Researcher: The target is thioredoxin from the Cyanobacteriota/Melainabacteria group.

Target sequence: MIKEINSENFAEEVLYSELPVVVDFNAKWCGPCRKMMPMLEELSETYSDKVKFVKVDADNNRELLTQYSVSGLPSLLVFKNSESVERMAGVMPKSTIVSNIEKYI

Starting minibinder sequence: SENEVDIFRIFYKSLLAVAKAKSFEEKKRIREEMRRKLKKYKENPEYRELYEIADKILLEELLKGKLDKEAVRRARKRMVKAALQHAKEMKARQ

The two are predicted to dock like this:
């Protein structure tokens, strides 16, 4: 199950991670976010030893959305070595997410 | 804060570069580059101690010669701990 994180532990969970991290910015009201969640859960299991997956509630963490220029939901950001290295806005196919993750393993 | 993360990011890139370096001269150049990139933190009293920790850890690792993956991981953990502690202290001052 993908861990929910917030601005207080973002650095520890994402920026200081030894593994690349996929951050799912979502919200309770976002239907497309919920539809995409099962696929993200599958990917998190498939890549469990190579990539870390976390989620951030946009409504309770607006400062993070501002900081990373997240303007719409869902948005997936890939972090490696404390930097955002890939950004995927909106709903996209599994193959696109896999392609963007594989670049940083 | 952003400053602790910035110090960590620059340190870790330098650590990985030192681990790959083939000569002591290359390792020295990498450390001097890190020190240059972190100069603003060295000159800021609020971040100087964290800067000095980063520089000390890198110097210790470059003097060991060969850095295996476990040594890199341990050095990384030391720096993360220092960065997290510093951020905690800065928050307590608010």
């Amino acid at each position: 199950m993908i861990k929910e994180i917030n601005s207080e532990n973002f650095a520890e969970e994402v920026l200081y991670s030894e593994l690349p991290v996929v951050v799912d910015f979502n919200a309770k009201w976002c239907g497309p976010c919920r539809k995409m969640m099962p696929m993200l859960e599958e990917l998190s299991e498939t890549y469990s030893d190579k990539v870390k997956f976390v989620k951030v509630d946009a409504d309770n963490n607006r400062e993070l959305l501002t900081q990373y220029s997240v303007s719409g939901l869902p948005s997936l950001l890939v972090f490696k070595n404390s930097e955002s290295v890939e950004r995927m806005a909106g709903v996209m196919p599994k193959s696109t997410i896999v392609s963007n993750i594989e670049k940083y393993i | 804060s952003e400053n602790e993360v910035d110090i960590f990011r620059i340190f870790y890139k330098s650590l990985l570069a030192v681990a790959k370096a083939k000569s002591f001269e290359e390792k020295k150049r990498i450390r001097e580059e890190m020190r240059r990139k972190l100069k603003k933190y060295k000159e800021n009293p609020e971040y100087r101690e964290l800067y000095e920790i980063a520089d000390k850890i890198l110097l210790e690792e470059l003097l060991k010669g060969k850095l295996d993956k476990e040594a890199v991981r341990r050095a990384r953990k030391r720096m993360v701990k220092a960065a997290l502690q510093h951020a905690k202290e800065m928050k307590a001052r608010q």

Modeller: All structures and binding effects here are computed predictions, with no experimental measurements behind them.

Researcher: The first step is L84Y, in the binder's fourth helix. With the starting design as the reference, do you estimate that it strengthens, weakens or preserves binding?

Modeller: Weakens it greatly, by this estimate. Leu84 rests against the target's Glu12 and Tyr16, whereas the tyrosine variant has no reliable placement. The larger, rigid ring may not fit there.

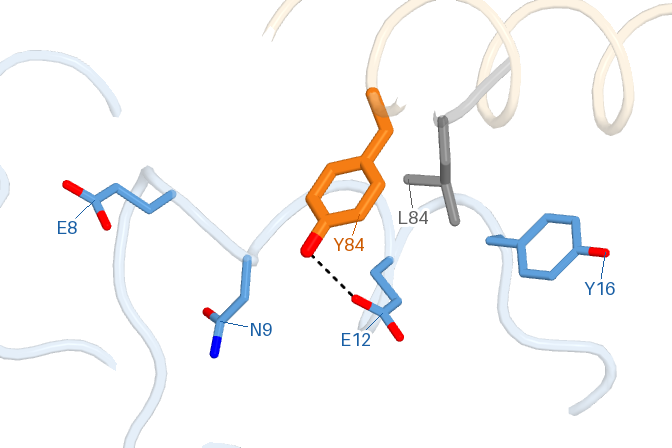
L84Y, with the old side chain gray, the new one orange, and target residues Glu8, Asn9, Glu12 and Tyr16 blue. Only one of the repeated predictions is pictured each time, with dashes for its possible hydrogen bonds; the discussion ignores those that don't recur across predictions.

Researcher: Judge V5S, in the first helix: does binding drop?

Modeller: Yes, predicted binding drops. Val5 touches the target's Leu15 and Tyr16, and with serine the docking becomes uncertain. A small polar group probably covers those hydrophobic side chains poorly.

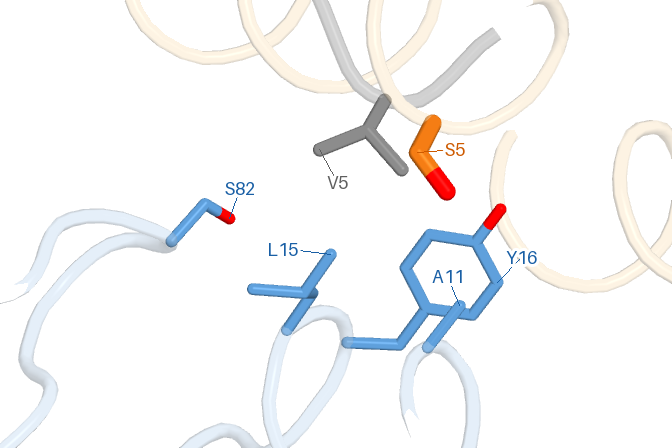
V5S with target residues Ala11, Leu15, Tyr16 and Ser82.

Researcher: Does K91Y, late in the fourth helix, compromise recognition of the target?

Modeller: Yes, modelled recognition is compromised. Lys91 has no lasting target contact, yet the variant cannot be placed with confidence. The contacts don't explain this loss.

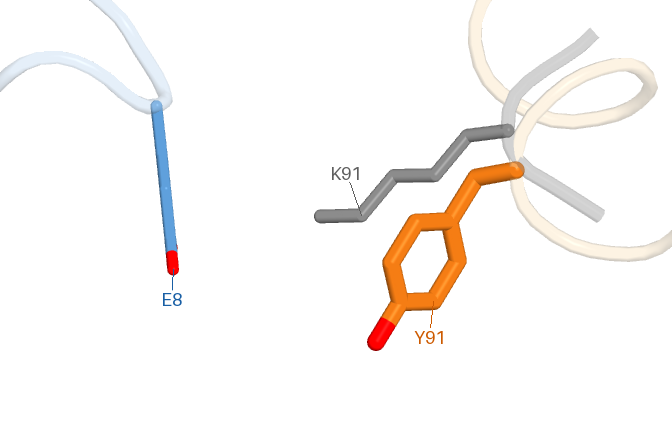
K91Y with target residue Glu8.

Researcher: Does R76V, also in the fourth helix, make the association less stable?

Modeller: Yes, it is predicted to be much less stable. Arg76 hydrogen-bonds to the target backbone at Tyr16 and Ser17 and lies against Glu18. Valine's short side chain cannot make such bonds, which may be why no clear binding arrangement emerges.

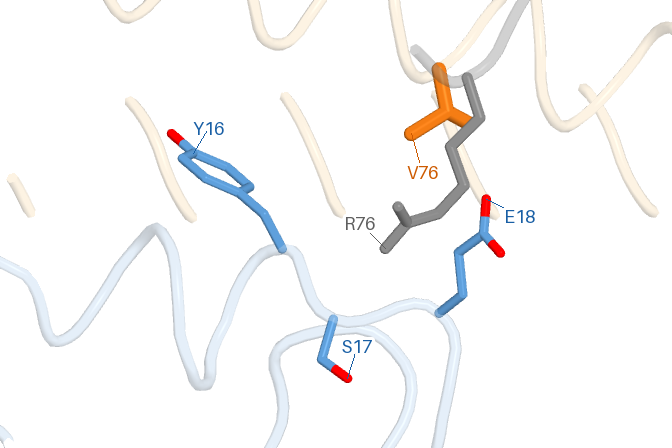
R76V laid onto the earlier design's pose, with target residues Tyr16, Ser17 and Glu18.

Researcher: Describe the binding consequence of R76F.

Modeller: A steep predicted decline. Phenylalanine offers more bulk than valine, but it too lacks arginine's hydrogen-bond donors and leaves the docking unresolved. Together, these mutations suggest that hydrophobic packing cannot replace the polar bonds.

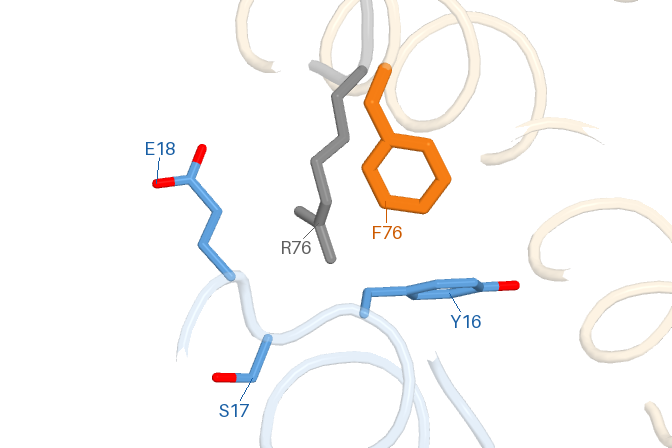
R76F laid onto the earlier design's pose, with target residues Tyr16, Ser17 and Glu18.

Researcher: What is your best estimate for V5D: stronger, weaker or preserved binding?

Modeller: Weaker, by this estimate. Aspartate puts a charge where valine meets the target's Leu15 and Tyr16, and no dependable complex results. Since serine also loses ground, the shared problem is plausibly the missing nonpolar surface.

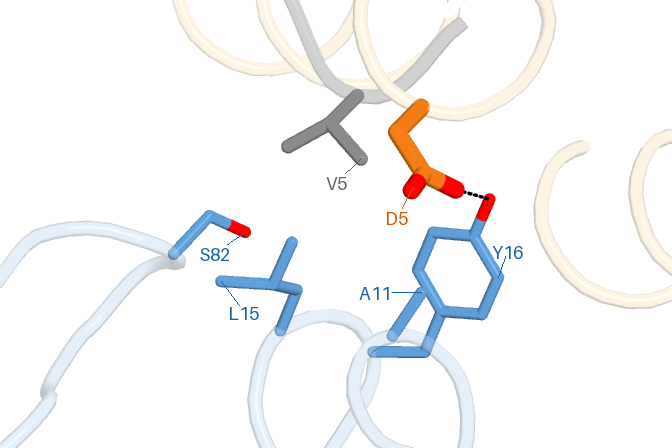
V5D with target residues Ala11, Leu15, Tyr16 and Ser82.

Researcher: Does binding drop with L84F?

Modeller: Yes, it drops sharply in the prediction. Leucine's fit against the target's Glu12 and Tyr16 again gives way to an uncertain placement. Phenylalanine lacks tyrosine's hydroxyl, so the ring's size or shape is the likelier trouble in both.

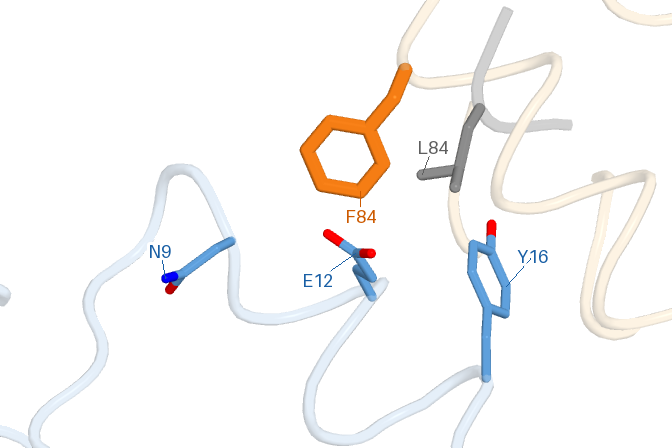
L84F with target residues Asn9, Glu12 and Tyr16.

Researcher: Does F8A, in the first helix, compromise recognition?

Modeller: Yes, recognition is expected to suffer. Phe8 leans on the target's Tyr16, while the alanine variant has no settled position. A methyl group probably cannot reach far enough to replace that aromatic contact.

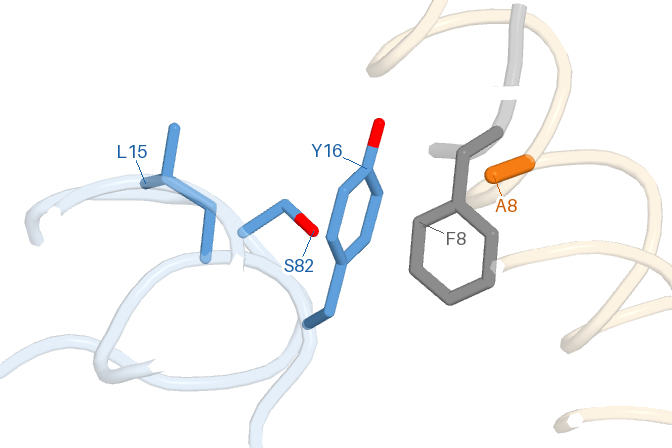
F8A with target residues Leu15, Tyr16 and Ser82.

Researcher: Does V80W, in the fourth helix, make the association less stable?

Modeller: Yes, far less stable, as modelled. Val80 also sits against the target's Tyr16, and tryptophan yields no convincing docking, perhaps because it overfills a snug space. The starting design remains the reference.

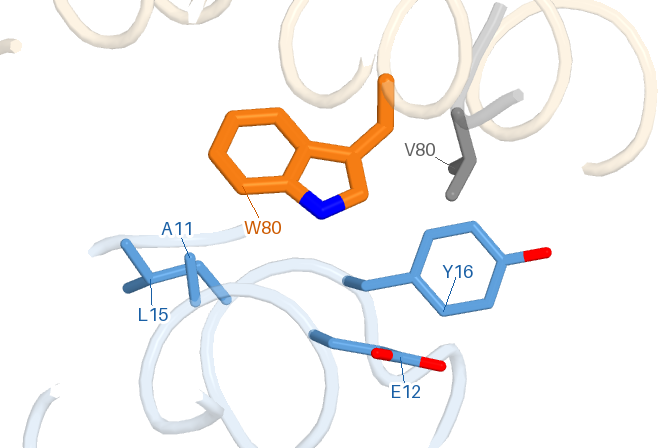
V80W with target residues Ala11, Glu12, Leu15 and Tyr16.

Researcher: Sum up the binding consequence of Y12N, in the first helix.

Modeller: A predicted improvement. Tyr12 simply rests against the target's Asn81, whereas Asn12 hydrogen-bonds to it. A compact amide, able to donate and accept, seems to suit this polar loop. The gain comes even though binder Arg9 loses its hydrogen bond to the target's Ser82 backbone. This variant becomes the reference.

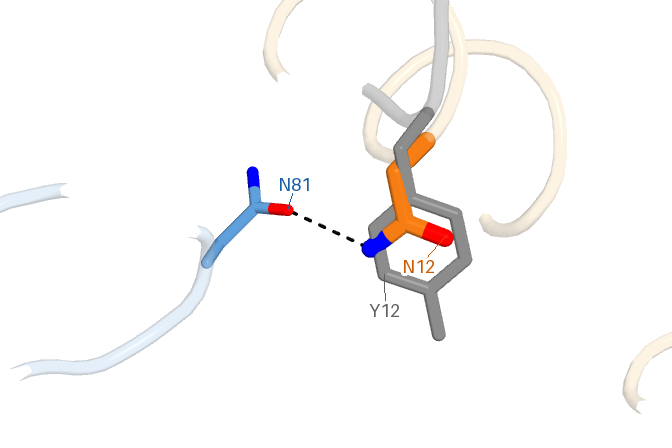
Y12N with target residue Asn81.

Researcher: Would L16M, a turn further along that helix, strengthen, weaken or preserve binding?

Modeller: Roughly preserve it, by this estimate. Neither leucine nor methionine keeps steady contact with the target here, consistent with a neutral exchange of hydrophobic side chains. The reference keeps Leu16.

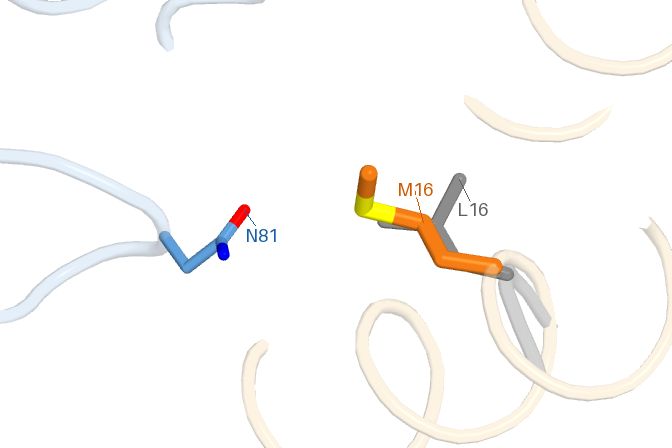
L16M with target residue Asn81.

Researcher: Judge E4F, early in the first helix: does binding drop?

Modeller: Yes, computed binding drops a long way. Glu4 only grazes the target's Tyr16, and the phenylalanine variant cannot be positioned reliably. Such a faint contact doesn't explain so large a loss.

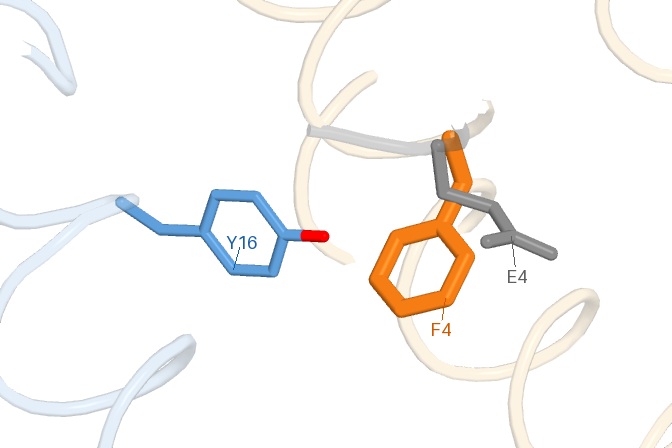
E4F with target residue Tyr16.

Researcher: Does R9H, in the same helix, compromise recognition?

Modeller: Yes, predicted recognition is compromised. In the reference, Arg9 lies along the target's Asn81, Ser82 and Glu83, forming a salt bridge with Glu83. Histidine, shorter and mostly uncharged, retains only packing against Glu83. It may give up those contacts without gaining anything in return.

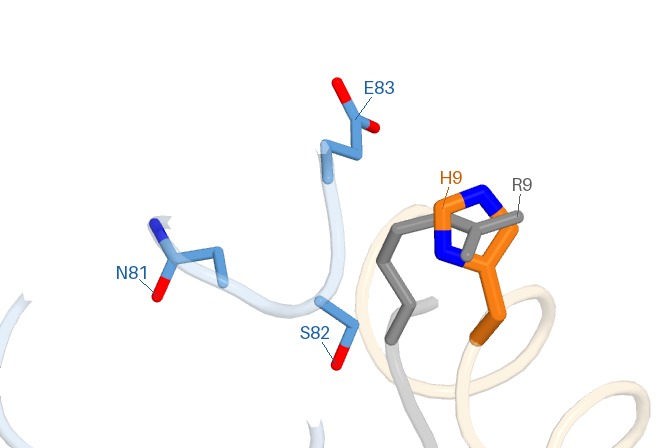
R9H with target residues Asn81, Ser82 and Glu83.

Researcher: Does E2R, near the binder's amino terminus, make the association less stable?

Modeller: No, modelled stability is about the same. Both side chains merely brush the target's Gln67, so the charge at this fringe position seems to matter little. The reference still carries only Y12N.

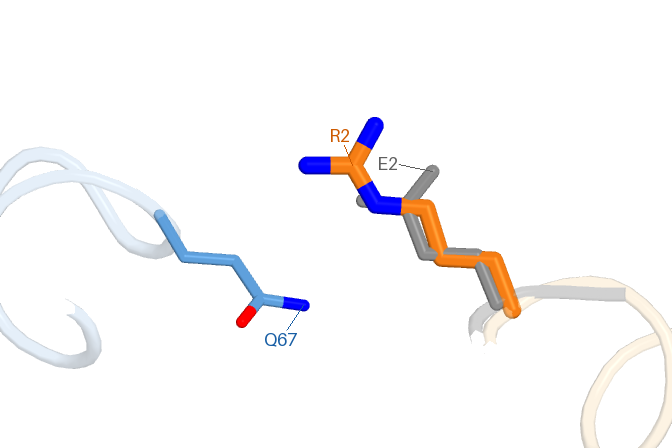
E2R with target residue Gln67.

Researcher: Briefly, what is the binding consequence of R9L?

Modeller: Improvement, according to the prediction. Leu9 only skims the target's Ser82, giving up arginine's packing and salt bridge. Elsewhere, binder Asn12 gains a hydrogen bond to the target's Asn81 backbone, and binder Arg76 gains bonds to the target's Leu15 backbone and Ser82. Binder Val5 leaves target Leu15 and Tyr16, and binder Lys13 loses its salt bridge to target Glu83.

Histidine also gives up the position 9 salt bridge, so that loss alone cannot decide the outcome. Leucine may let the binder settle differently, with hydrogen bonds that more than compensate. R9L joins Y12N in the reference.

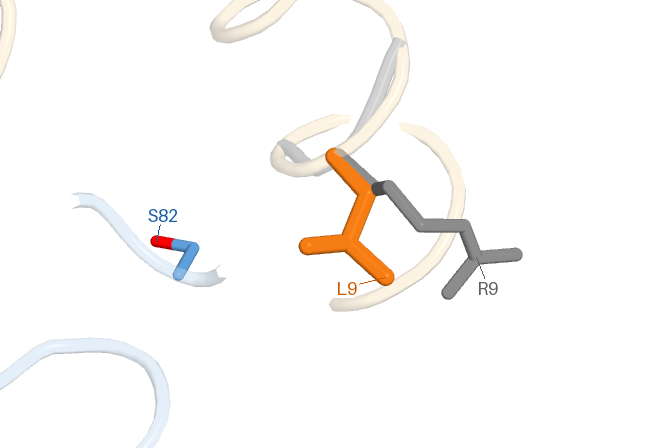
R9L with target residue Ser82, the old binder laid onto the new pose.

Researcher: Does the next step, E46D in a binder loop, strengthen, weaken or preserve binding?

Modeller: Strengthens it, by this estimate. The mutation shortens the side chain and keeps its charge, but neither residue has a persistent target contact, so the contacts offer no explanation. The reference now includes E46D.

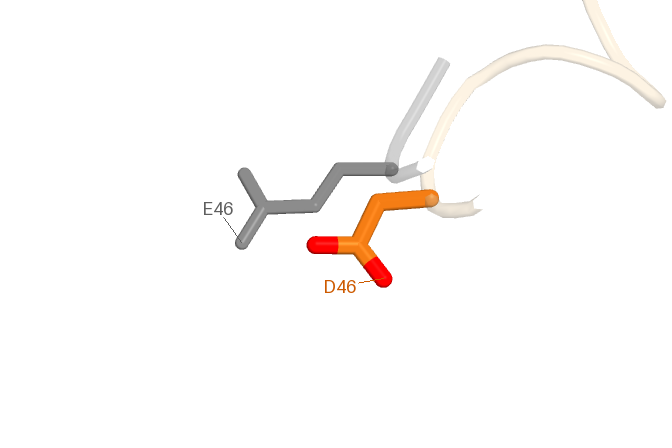
E46D, with no target residue close enough to be drawn.

Researcher: Judge L16N, in the first helix: does binding drop?

Modeller: Yes, predicted binding falls steeply. In the current reference, Leu16 nestles against the target's Asn81 and Glu83. Asparagine trades that packing for a hydrogen bond to Glu83, while binder Phe8 gains contact with target Ser82. These apparently cannot replace leucine's nonpolar surface. The neutral L16M result fits, since methionine is hydrophobic and the position has no steady contact at that earlier step. Leu16 stays.

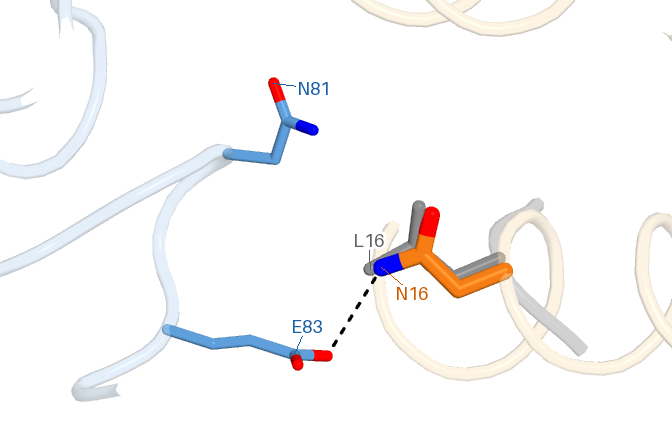
L16N with target residues Asn81 and Glu83.

Researcher: Which design is best overall?

Modeller: The one carrying R9L, Y12N and E46D. It is predicted to bind far better than the starting design, with a confidently modelled interface.

Final sequence: SENEVDIFLIFNKSLLAVAKAKSFEEKKRIREEMRRKLKKYKENPDYRELYEIADKILLEELLKGKLDKEAVRRARKRMVKAALQHAKEMKARQ

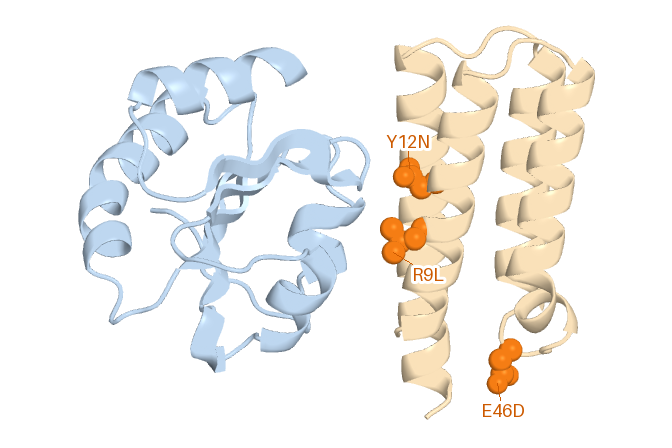
The whole final complex, with the target pale blue, the binder pale orange, and the side chains changed by R9L, Y12N and E46D as orange spheres.

Researcher: What does this target want from a binder?

Modeller: The predictions favor well-fitted hydrophobic side chains around the target's Tyr16, supplied by the binder's first and fourth helices: an aromatic ring at 8, a compact valine at 80 and leucine at 84. Binder Val5 and Leu9 extend that surface, ending up against target Ala11 and Leu15 respectively.

At the target's loops, they favor polar partners. Binder Asn12 bonds to the target's Asn81 backbone, while the long binder Arg76 bonds to target Ser17, Asn81 and Ser82. Alongside them, binder Leu16 covers target Asn81 and Glu83. Binder Arg73 and Lys77 form salt bridges with target Glu18, though no step tests their worth, and binder Asp46 is favored for unclear reasons.

On the binder, the predictions argue against aromatic rings at 4, 80, 84 and 91, small polar residues at 5 and 16, alanine at 8, histidine at 9, and hydrophobic replacements for Arg76. They favor judging each contact with its neighbours, since a design can lose a salt bridge and improve, or gain a hydrogen bond and decline.